Side-chain substitutions in an antibody against a tRNA-binding domain

The target is the tRNA-binding domain of methionine--tRNA ligase from Listeria monocytogenes serotype 4b.

Target sequence: DFDKIDLRVAEVKQVDKVKKADKLLCFQLDLGEGKLRQVLSGIAEFYQPEELIGKKVIVVSNLKPVKLRGLMSEGMILSGEKDGKLSVIEASSALPNGAKVK

Starting antibody Fv, with heavy (HC) and light (LC) chains each numbered sequentially: VH: EVQLVQSGAEVKKPGASVKVSCKASGYNFLAFVFHWVRQAPGQGLEWIGGIQALFGRPKYRQKFQGRVTMTADTSTSTVYMELSSLRSEDTAVYYCARTVMLGIFFDFDSGEIVWGQGTLVTVSS VL: DVQVTQSPSSLSASVGDRVTITCRSSQSVNKSNVKSYLSWYLHKPGKAPQLLIYEISNRASGVPDRFSGSGSGTDFTLTISSLQPEDFATYYCMQSTRYSATFGQGTKVEIK

A model of the two together, with the target as the first chain:
Amino acid sequence: DFDKIDLRVAEVKQVDKVKKADKLLCFQLDLGEGKLRQVLSGIAEFYQPEELIGKKVIVVSNLKPVKLRGLMSEGMILSGEKDGKLSVIEASSALPNGAKVK
Amino acid sequence: EVQLVQSGAEVKKPGASVKVSCKASGYNFLAFVFHWVRQAPGQGLEWIGGIQALFGRPKYRQKFQGRVTMTADTSTSTVYMELSSLRSEDTAVYYCARTVMLGIFFDFDSGEIVWGQGTLVTVSS
Amino acid sequence: DVQVTQSPSSLSASVGDRVTITCRSSQSVNKSNVKSYLSWYLHKPGKAPQLLIYEISNRASGVPDRFSGSGSGTDFTLTISSLQPEDFATYYCMQSTRYSATFGQGTKVEIK
Repeated sequence: DFDKIDLRVAEVKQVDKVKKADKLLCFQLDLGEGKLRQVLSGIAEFYQPEELIGKKVIVVSNLKPVKLRGLMSEGMILSGEKDGKLSVIEASSALPNGAKVK
Repeated sequence: EVQLVQSGAEVKKPGASVKVSCKASGYNFLAFVFHWVRQAPGQGLEWIGGIQALFGRPKYRQKFQGRVTMTADTSTSTVYMELSSLRSEDTAVYYCARTVMLGIFFDFDSGEIVWGQGTLVTVSS
Repeated sequence: DVQVTQSPSSLSASVGDRVTITCRSSQSVNKSNVKSYLSWYLHKPGKAPQLLIYEISNRASGVPDRFSGSGSGTDFTLTISSLQPEDFATYYCMQSTRYSATFGQGTKVEIK
């Protein structure tokens, strides 16, 4: 089951808060696909949008799209959490956008 | 258009186990957290726990820890809840529900939720 | 554990009445160590629960605008501005975290 999950390095290009959805941030991610990929993530309480711009994050890239609050989401950004502390999982800046994570 | 279809009613004796299924329609099963909520006769609603379909990772209300097991089968788009060591107070209608998975969380309140039709489980001697 | 208490346990009202149901949480929404959220559900016998209000005051899709939610801290209110015959149901508030959910005991609304 884990082997079916496609993990990729993505660069955060844009982050917006979502209207009437205090939990959500809407990401525009560069996975090297020639266009940005929109992904919703429930981490708004842990980050202001500006903190995330330019970070390289790990994305589950092979999820079928889902619609939430009128917005499409095409992946899931991975996070780590322990003892109430949460952080997105970041990749080295040396890795190109779209790099496969194994 | 999305539907959650649950298995039929069950009658069990105290001490037995019950396994209720919840089959999801639609193409994006892995994007959801599936929850189980019950209502005993004359009582209010009670959240039991949830499972992230993508990771197969459950989270249970402490009250049920040790008696409940939730699983997800991606090949059939079906989640299951098994409750063991049944007691008469476990008699209830059991509902499955799904919400969009918002990362590593088990959010029940994301503003959009789809419910199954409910499954009556009766525990009597 | 968070405890959520509704008031009243039941009420009778006429079509057209303004109905107010209150919800009190043992732990503050948005002011605790654990971020939490407040929702309202409608439940009729033989039917699945129906989400009415999420994040305190946002109406779920398809919910008539006669339903409104308000509140902060530990005290929250669902208001039905003009009760309709189809509003005869039990209403639940629900406090959730990212890892749990707790329903109030319910308020049964009966039409006179």

All structures and effects come from comparing predicted interfaces, not from measurement.

The first mutant, LC N58S in CDR-L2, is predicted to be harmful. LC Asn58 rests against target Lys20, which the shorter serine scarcely reaches, so side-chain length probably matters here. The starting design remains the running best.

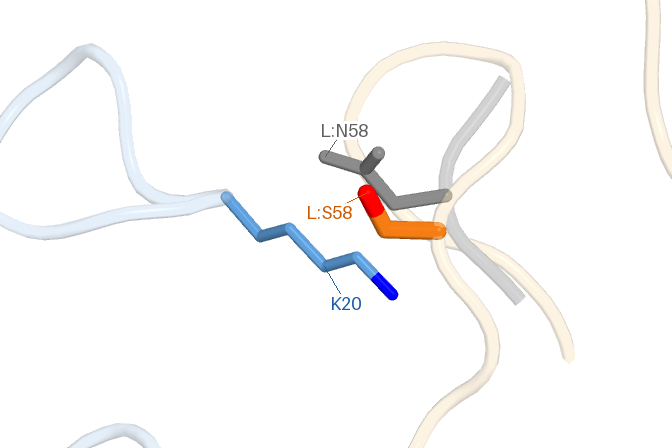
LC N58S beside target Lys20, with the old side chain in gray, the new one in orange and the target in blue. Here and below, any dashes link polar atoms that lie close in one sampled model; only those that persist from model to model count as bonds in the text.

LC K35N, in CDR-L1, is also predicted to be harmful. The asparagine keeps the lysine's contact with target Glu45 and adds a hydrogen bond to target Lys23. However, HC Asp107 loses its salt bridge to that lysine, and HC Leu102 its backbone hydrogen bond to target Gly42. These losses may outweigh the local gain.

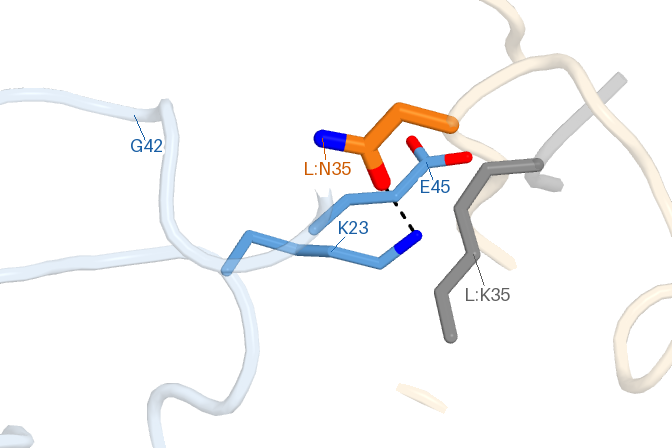
LC K35N with target Lys23, Gly42 and Glu45.

Combining HC N28M in CDR-H1, HC S110W and G111W in CDR-H3, and LC R98V in CDR-L3 is predicted to be very harmful. Valine cannot form the salt bridge that LC Arg98 makes with target Glu45, but the modelled complex is too uncertain to reveal new contacts or single out a cause.

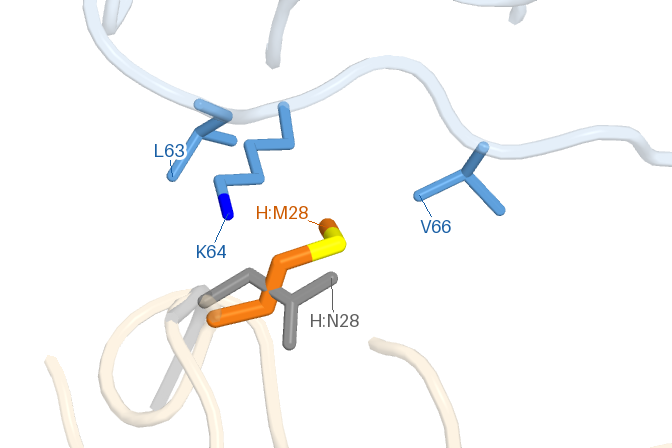
HC N28M near target Leu63, Lys64 and Val66, with the old binder laid onto the new pose.

HC N28S, P58A, I104P and E112D together are predicted to be harmless, though no improvement. In CDR-H3, HC Pro104 keeps the isoleucine's contacts with target Ser79 and Glu81 and adds target Leu86. HC Asp112 still meets target Leu68 but loses the glutamate's hydrogen bond to the target Arg69 backbone. HC Ser28 loses the bond to the target Pro65 backbone, and HC position 58, in CDR-H2, makes no lasting contact. Gains and losses seem to balance, and the running best stands.

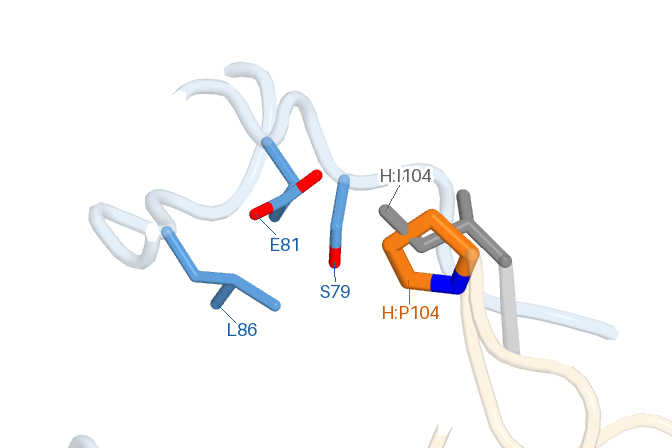
HC I104P with target Ser79, Glu81 and Leu86.

The substitution HC V100I, in CDR-H3, is predicted to be slightly harmful. Both side chains lie against target Val66 and Leu68, so the extra carbon finds no new partner. It may instead crowd HC Phe32, which loses contact with the same valine.

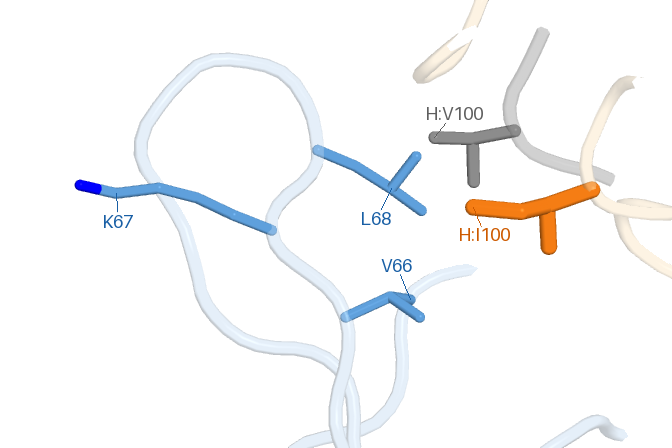
HC V100I beside target Val66, Lys67 and Leu68.

In the same loop, HC L102S is predicted to be harmful. The backbone hydrogen bond to target Gly42 survives, but the leucine's packing against target Leu24 and Leu68 is gone. Serine probably offers too little nonpolar surface for this site.

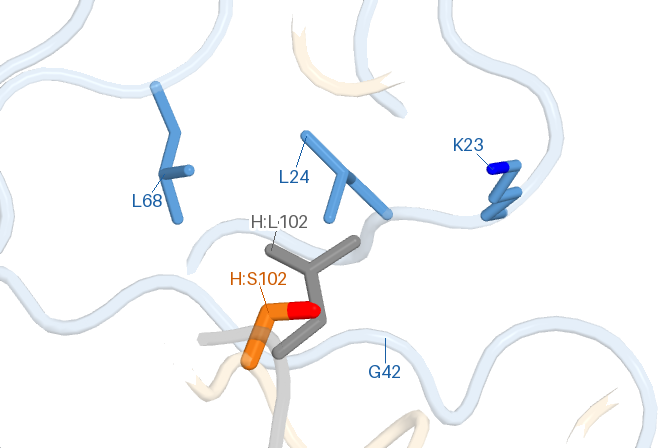
HC L102S with target Leu24, Gly42 and Leu68.

A mutant carrying HC N28S, F108I and E112D with LC N58Y is predicted to be neutral. LC Tyr58 keeps the contact with target Lys20 and adds a hydrogen bond to target Asp22, while HC Asp112 again gives up the bond to target Arg69. HC Ser28 this time retains the bond to target Pro65, and HC position 108 has no stable contact either way. None of these substitutions is carried forward.

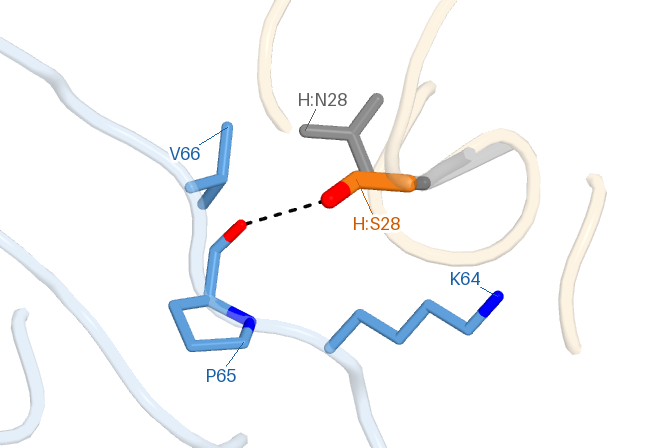
HC N28S beside target Lys64, Pro65 and Val66.

HC I104W and E112V, joined by LC Y54W in the framework and LC E55H in CDR-L2, are predicted to be very harmful. HC Trp104 reaches target Met76, Ile77 and Leu78, and the antibody shifts on the target. The other substitutions remove hydrogen bonds to target Lys20, Asp22 and Arg69. Added bulk, lost polar contacts or both could be responsible.

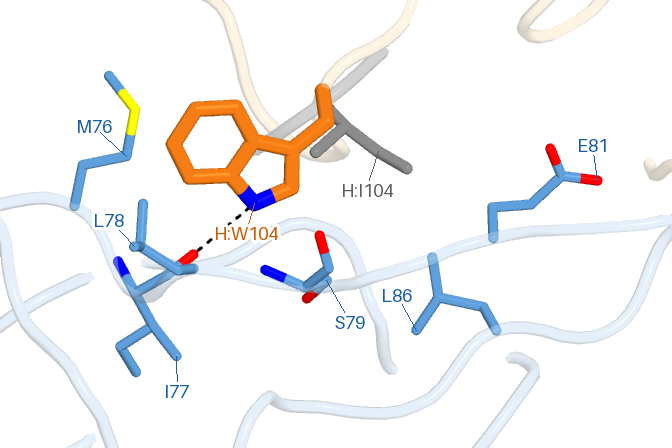
HC I104W among target Met76, Ile77, Leu78, Ser79 and Glu81.

On its own, LC R98Q is predicted to be very harmful. The arginine forms a salt bridge with Glu45 and packs against Phe46, both in a target helix, and donates a hydrogen bond to the target Gly42 backbone. Glutamine, shorter and uncharged, only grazes the surface. The site appears to need arginine's reach and positive charge.

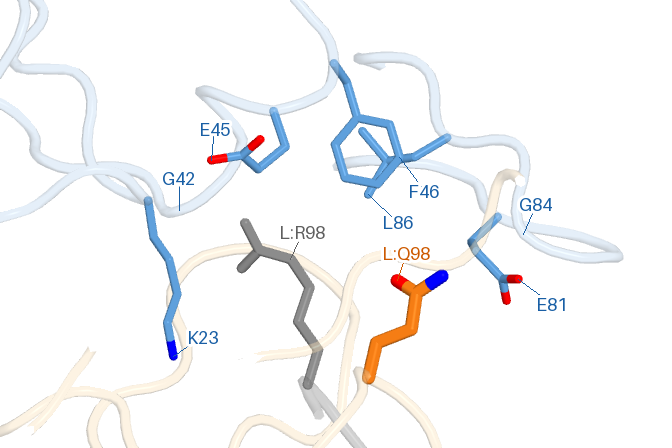
LC R98Q with target Gly42, Glu45, Phe46 and Glu81.

For HC L54W, in CDR-H2, the predicted effect is harmful. Leucine fits a hydrophobic patch formed by target Ile5, Val60, Leu63 and Met76. Tryptophan gains target Leu7 and Leu78 but leaves Leu63, while HC Phe32 and Phe55 lose their contacts with target Val66 and Met76, respectively. The large ring seems to fit at its neighbours' expense.

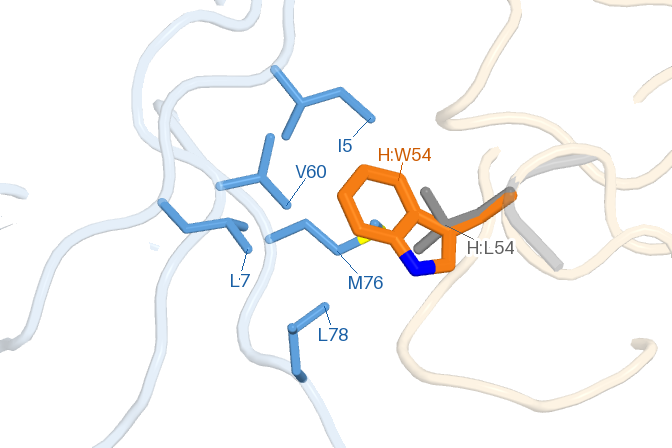
HC L54W near target Ile5, Leu7, Val60, Met76 and Leu78, with the old binder laid onto the new pose.

HC L30Y, in CDR-H1, is predicted to be harmless. Where leucine only brushes target Leu63, tyrosine lies against target Phe2 and Ile5. Losses elsewhere, including the bond from HC Asn28 to target Pro65, may cancel that gain, and the starting design stays the running best.

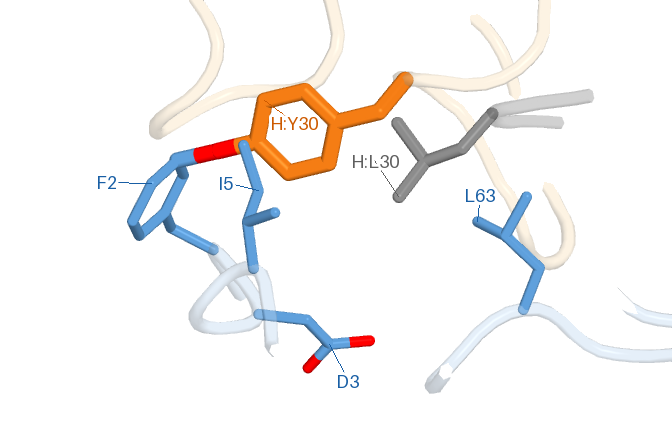
HC L30Y with target Phe2, Ile5 and Leu63.

Back in CDR-H3, HC L102T is predicted to be helpful. Threonine keeps the backbone bond to target Gly42 and the contact with target Leu24, and exchanges target Leu68 for Ser41. Its methyl group plausibly supplies packing that serine lacks, while its compact shape may fit better than leucine. This mutant becomes the running best.

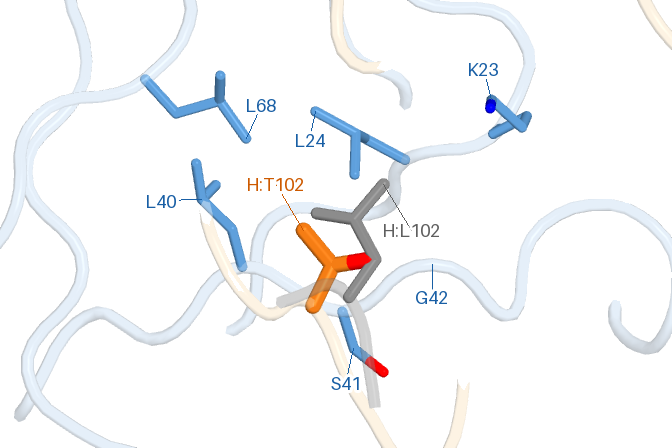
HC L102T with target Leu24, Ser41, Gly42 and Leu68.

Adding HC A31N, in CDR-H1, is predicted to be slightly helpful. Asparagine preserves the alanine's contact with target Val66 and adds a hydrogen bond to the target Lys64 backbone, which a methyl side chain cannot make. That bond is the likely source of the small gain, and the substitution joins the running best.

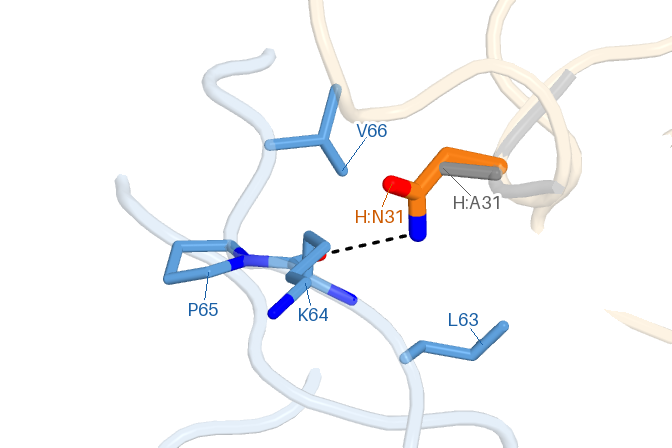
HC A31N beside target Lys64 and Val66.

The CDR-H3 substitution HC G111A is predicted to be neutral. Alanine packs against target Arg69, which glycine hardly meets, but LC Tyr54 loses its hydrogen bond to that arginine. The exchange appears even, and the running best keeps its glycine.

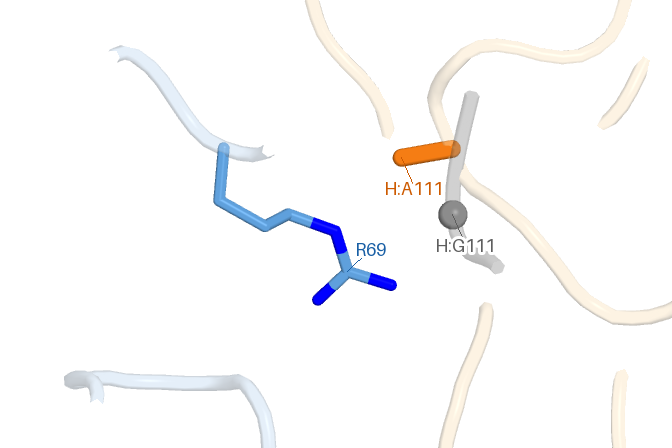
HC G111A beside target Arg69.

In CDR-H1, HC F32I is predicted to be very harmful. Phenylalanine rests on Val66 in a target strand, whereas isoleucine finds no lasting contact. HC Asn31 also loses that valine, and HC Thr102 parts from target Ser41. The aromatic ring may therefore help position the surrounding loops as well as touch the target.

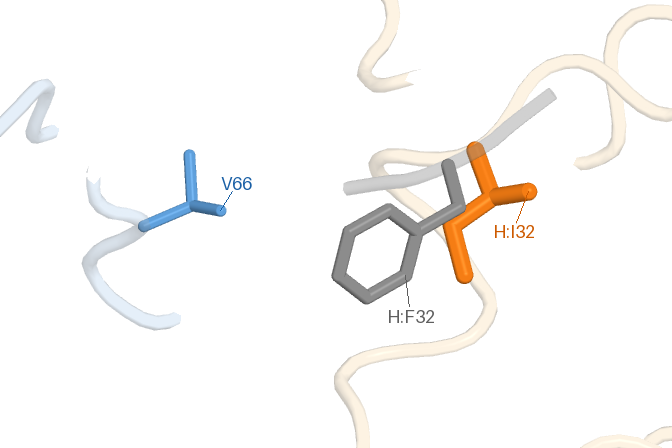
HC F32I beside target Val66.

HC N31S is predicted to be harmless. Like asparagine, serine bonds to the target Lys64 backbone and touches target Val66, suggesting that a small hydrogen-bond donor is enough here. The running best retains HC Asn31.

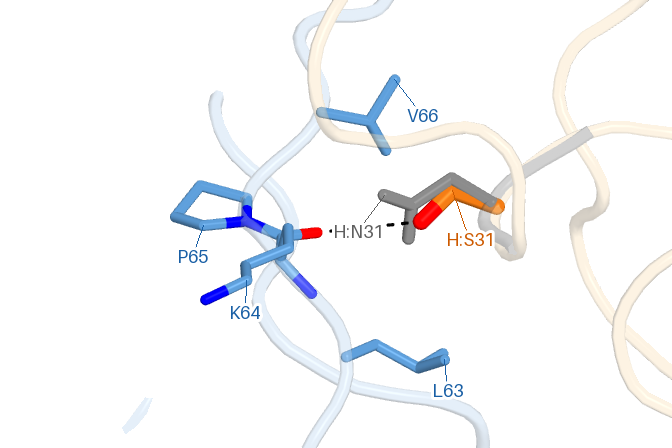
HC N31S with target Lys64 and Val66.

Together, HC T102H, G103I and E112I with LC S32E are predicted to be very harmful. HC His102 and Ile103 both press against target Gly42, putting bulk where the loop had small residues. HC Ile112 loses the glutamate's contacts, which in the running best include a salt bridge to target Arg69. LC position 32, in CDR-L1, has no stable contact before or after. Crowding and lost charge pairing are both plausible causes, but cannot be separated.

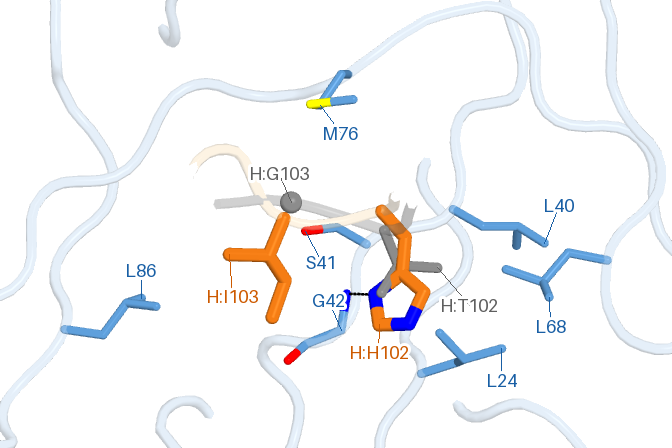
HC T102H and G103I among target Leu24, Ser41, Gly42 and Leu68.

The reversion HC T102L is predicted to be harmful. Leucine touches target Lys23 and Leu24, but here lacks the threonine's contact with target Ser41 and its backbone bond to target Gly42. The preference for threonine thus holds with HC Asn31 present.

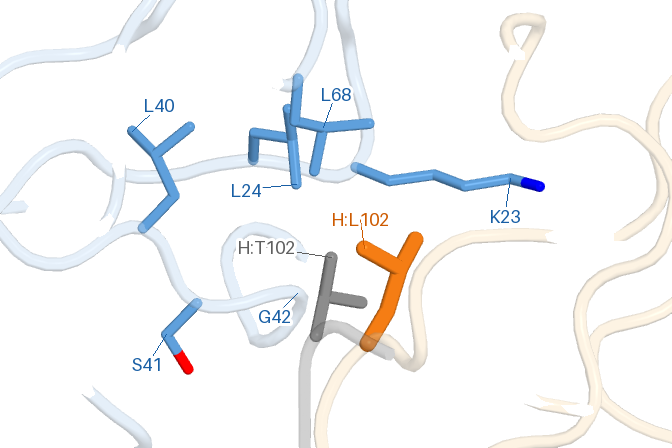
HC T102L with target Lys23, Leu24, Ser41 and Gly42.

Combining HC L30N, P58A and G111A with LC N58Y is predicted to be helpful. HC Asn30 meets target Phe2, HC Ala111 rests on target Arg69, and LC Tyr58 spans target Lys20 and Asp22, hydrogen-bonding to the latter. HC Ala58 makes no lasting contact. HC G111A was neutral alone, and HC P58A and LC N58Y appeared in neutral combinations, so no single substitution can take the credit. All four enter the running best.

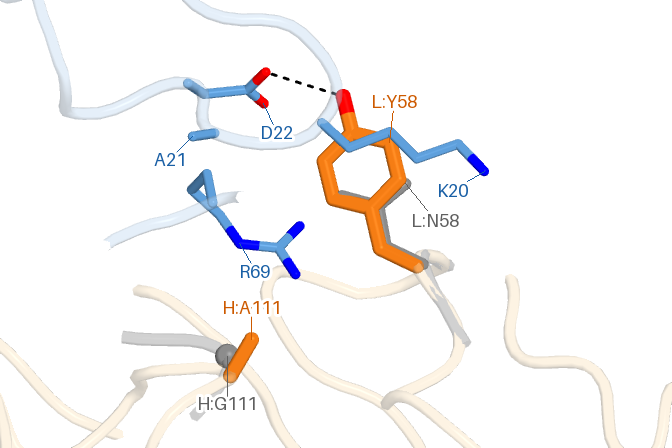
LC N58Y and HC G111A with target Lys20, Asp22 and Arg69.

This mutant is the best of the series, with a predicted interface far better than that of the starting design. It carries HC L30N, A31N, P58A, L102T and G111A, and LC N58Y, and its complex is modelled with confidence.

Final sequence: VH: EVQLVQSGAEVKKPGASVKVSCKASGYNFNNFVFHWVRQAPGQGLEWIGGIQALFGRAKYRQKFQGRVTMTADTSTSTVYMELSSLRSEDTAVYYCARTVMTGIFFDFDSAEIVWGQGTLVTVSS VL: DVQVTQSPSSLSASVGDRVTITCRSSQSVNKSNVKSYLSWYLHKPGKAPQLLIYEISYRASGVPDRFSGSGSGTDFTLTISSLQPEDFATYYCMQSTRYSATFGQGTKVEIK

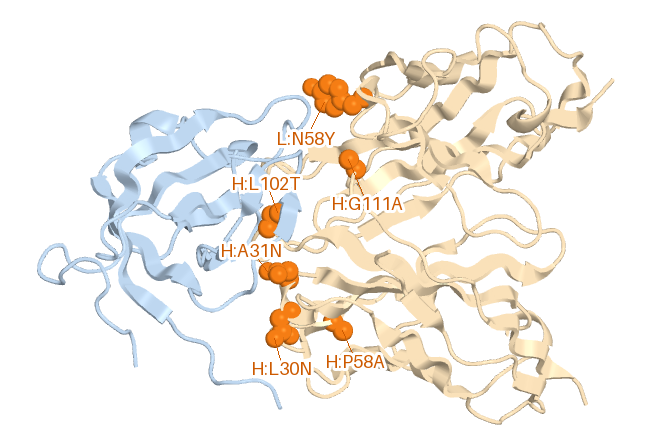
The final complex, with the target in pale blue, the binder in pale orange and side chains that differ from the start as orange spheres.

The predictions favor a binder that pairs with the target's charges and fits its hydrophobic surfaces without crowding them. The clearest requirements are LC Arg98, long and positive, against target Glu45, and the aromatic HC Phe32 against target Val66. Moderate hydrophobic size suits HC Leu54 and Val100, while HC position 102 does best with threonine beside target Leu24 and Ser41. A small hydrogen-bond donor at HC position 31 adds a little.

Less directly, the predictions favor acidic residues at HC positions 107 and 112, facing target Lys23 and Arg69, and a side chain at LC position 58 long enough to reach target Lys20. They argue against shortening LC Arg98 or Lys35, removing the ring of HC Phe32, enlarging HC Leu54 or Val100, and reducing HC position 102 to serine. Much bulkier residues in CDR-H3 also look unfavorable, although that evidence comes only from combined substitutions.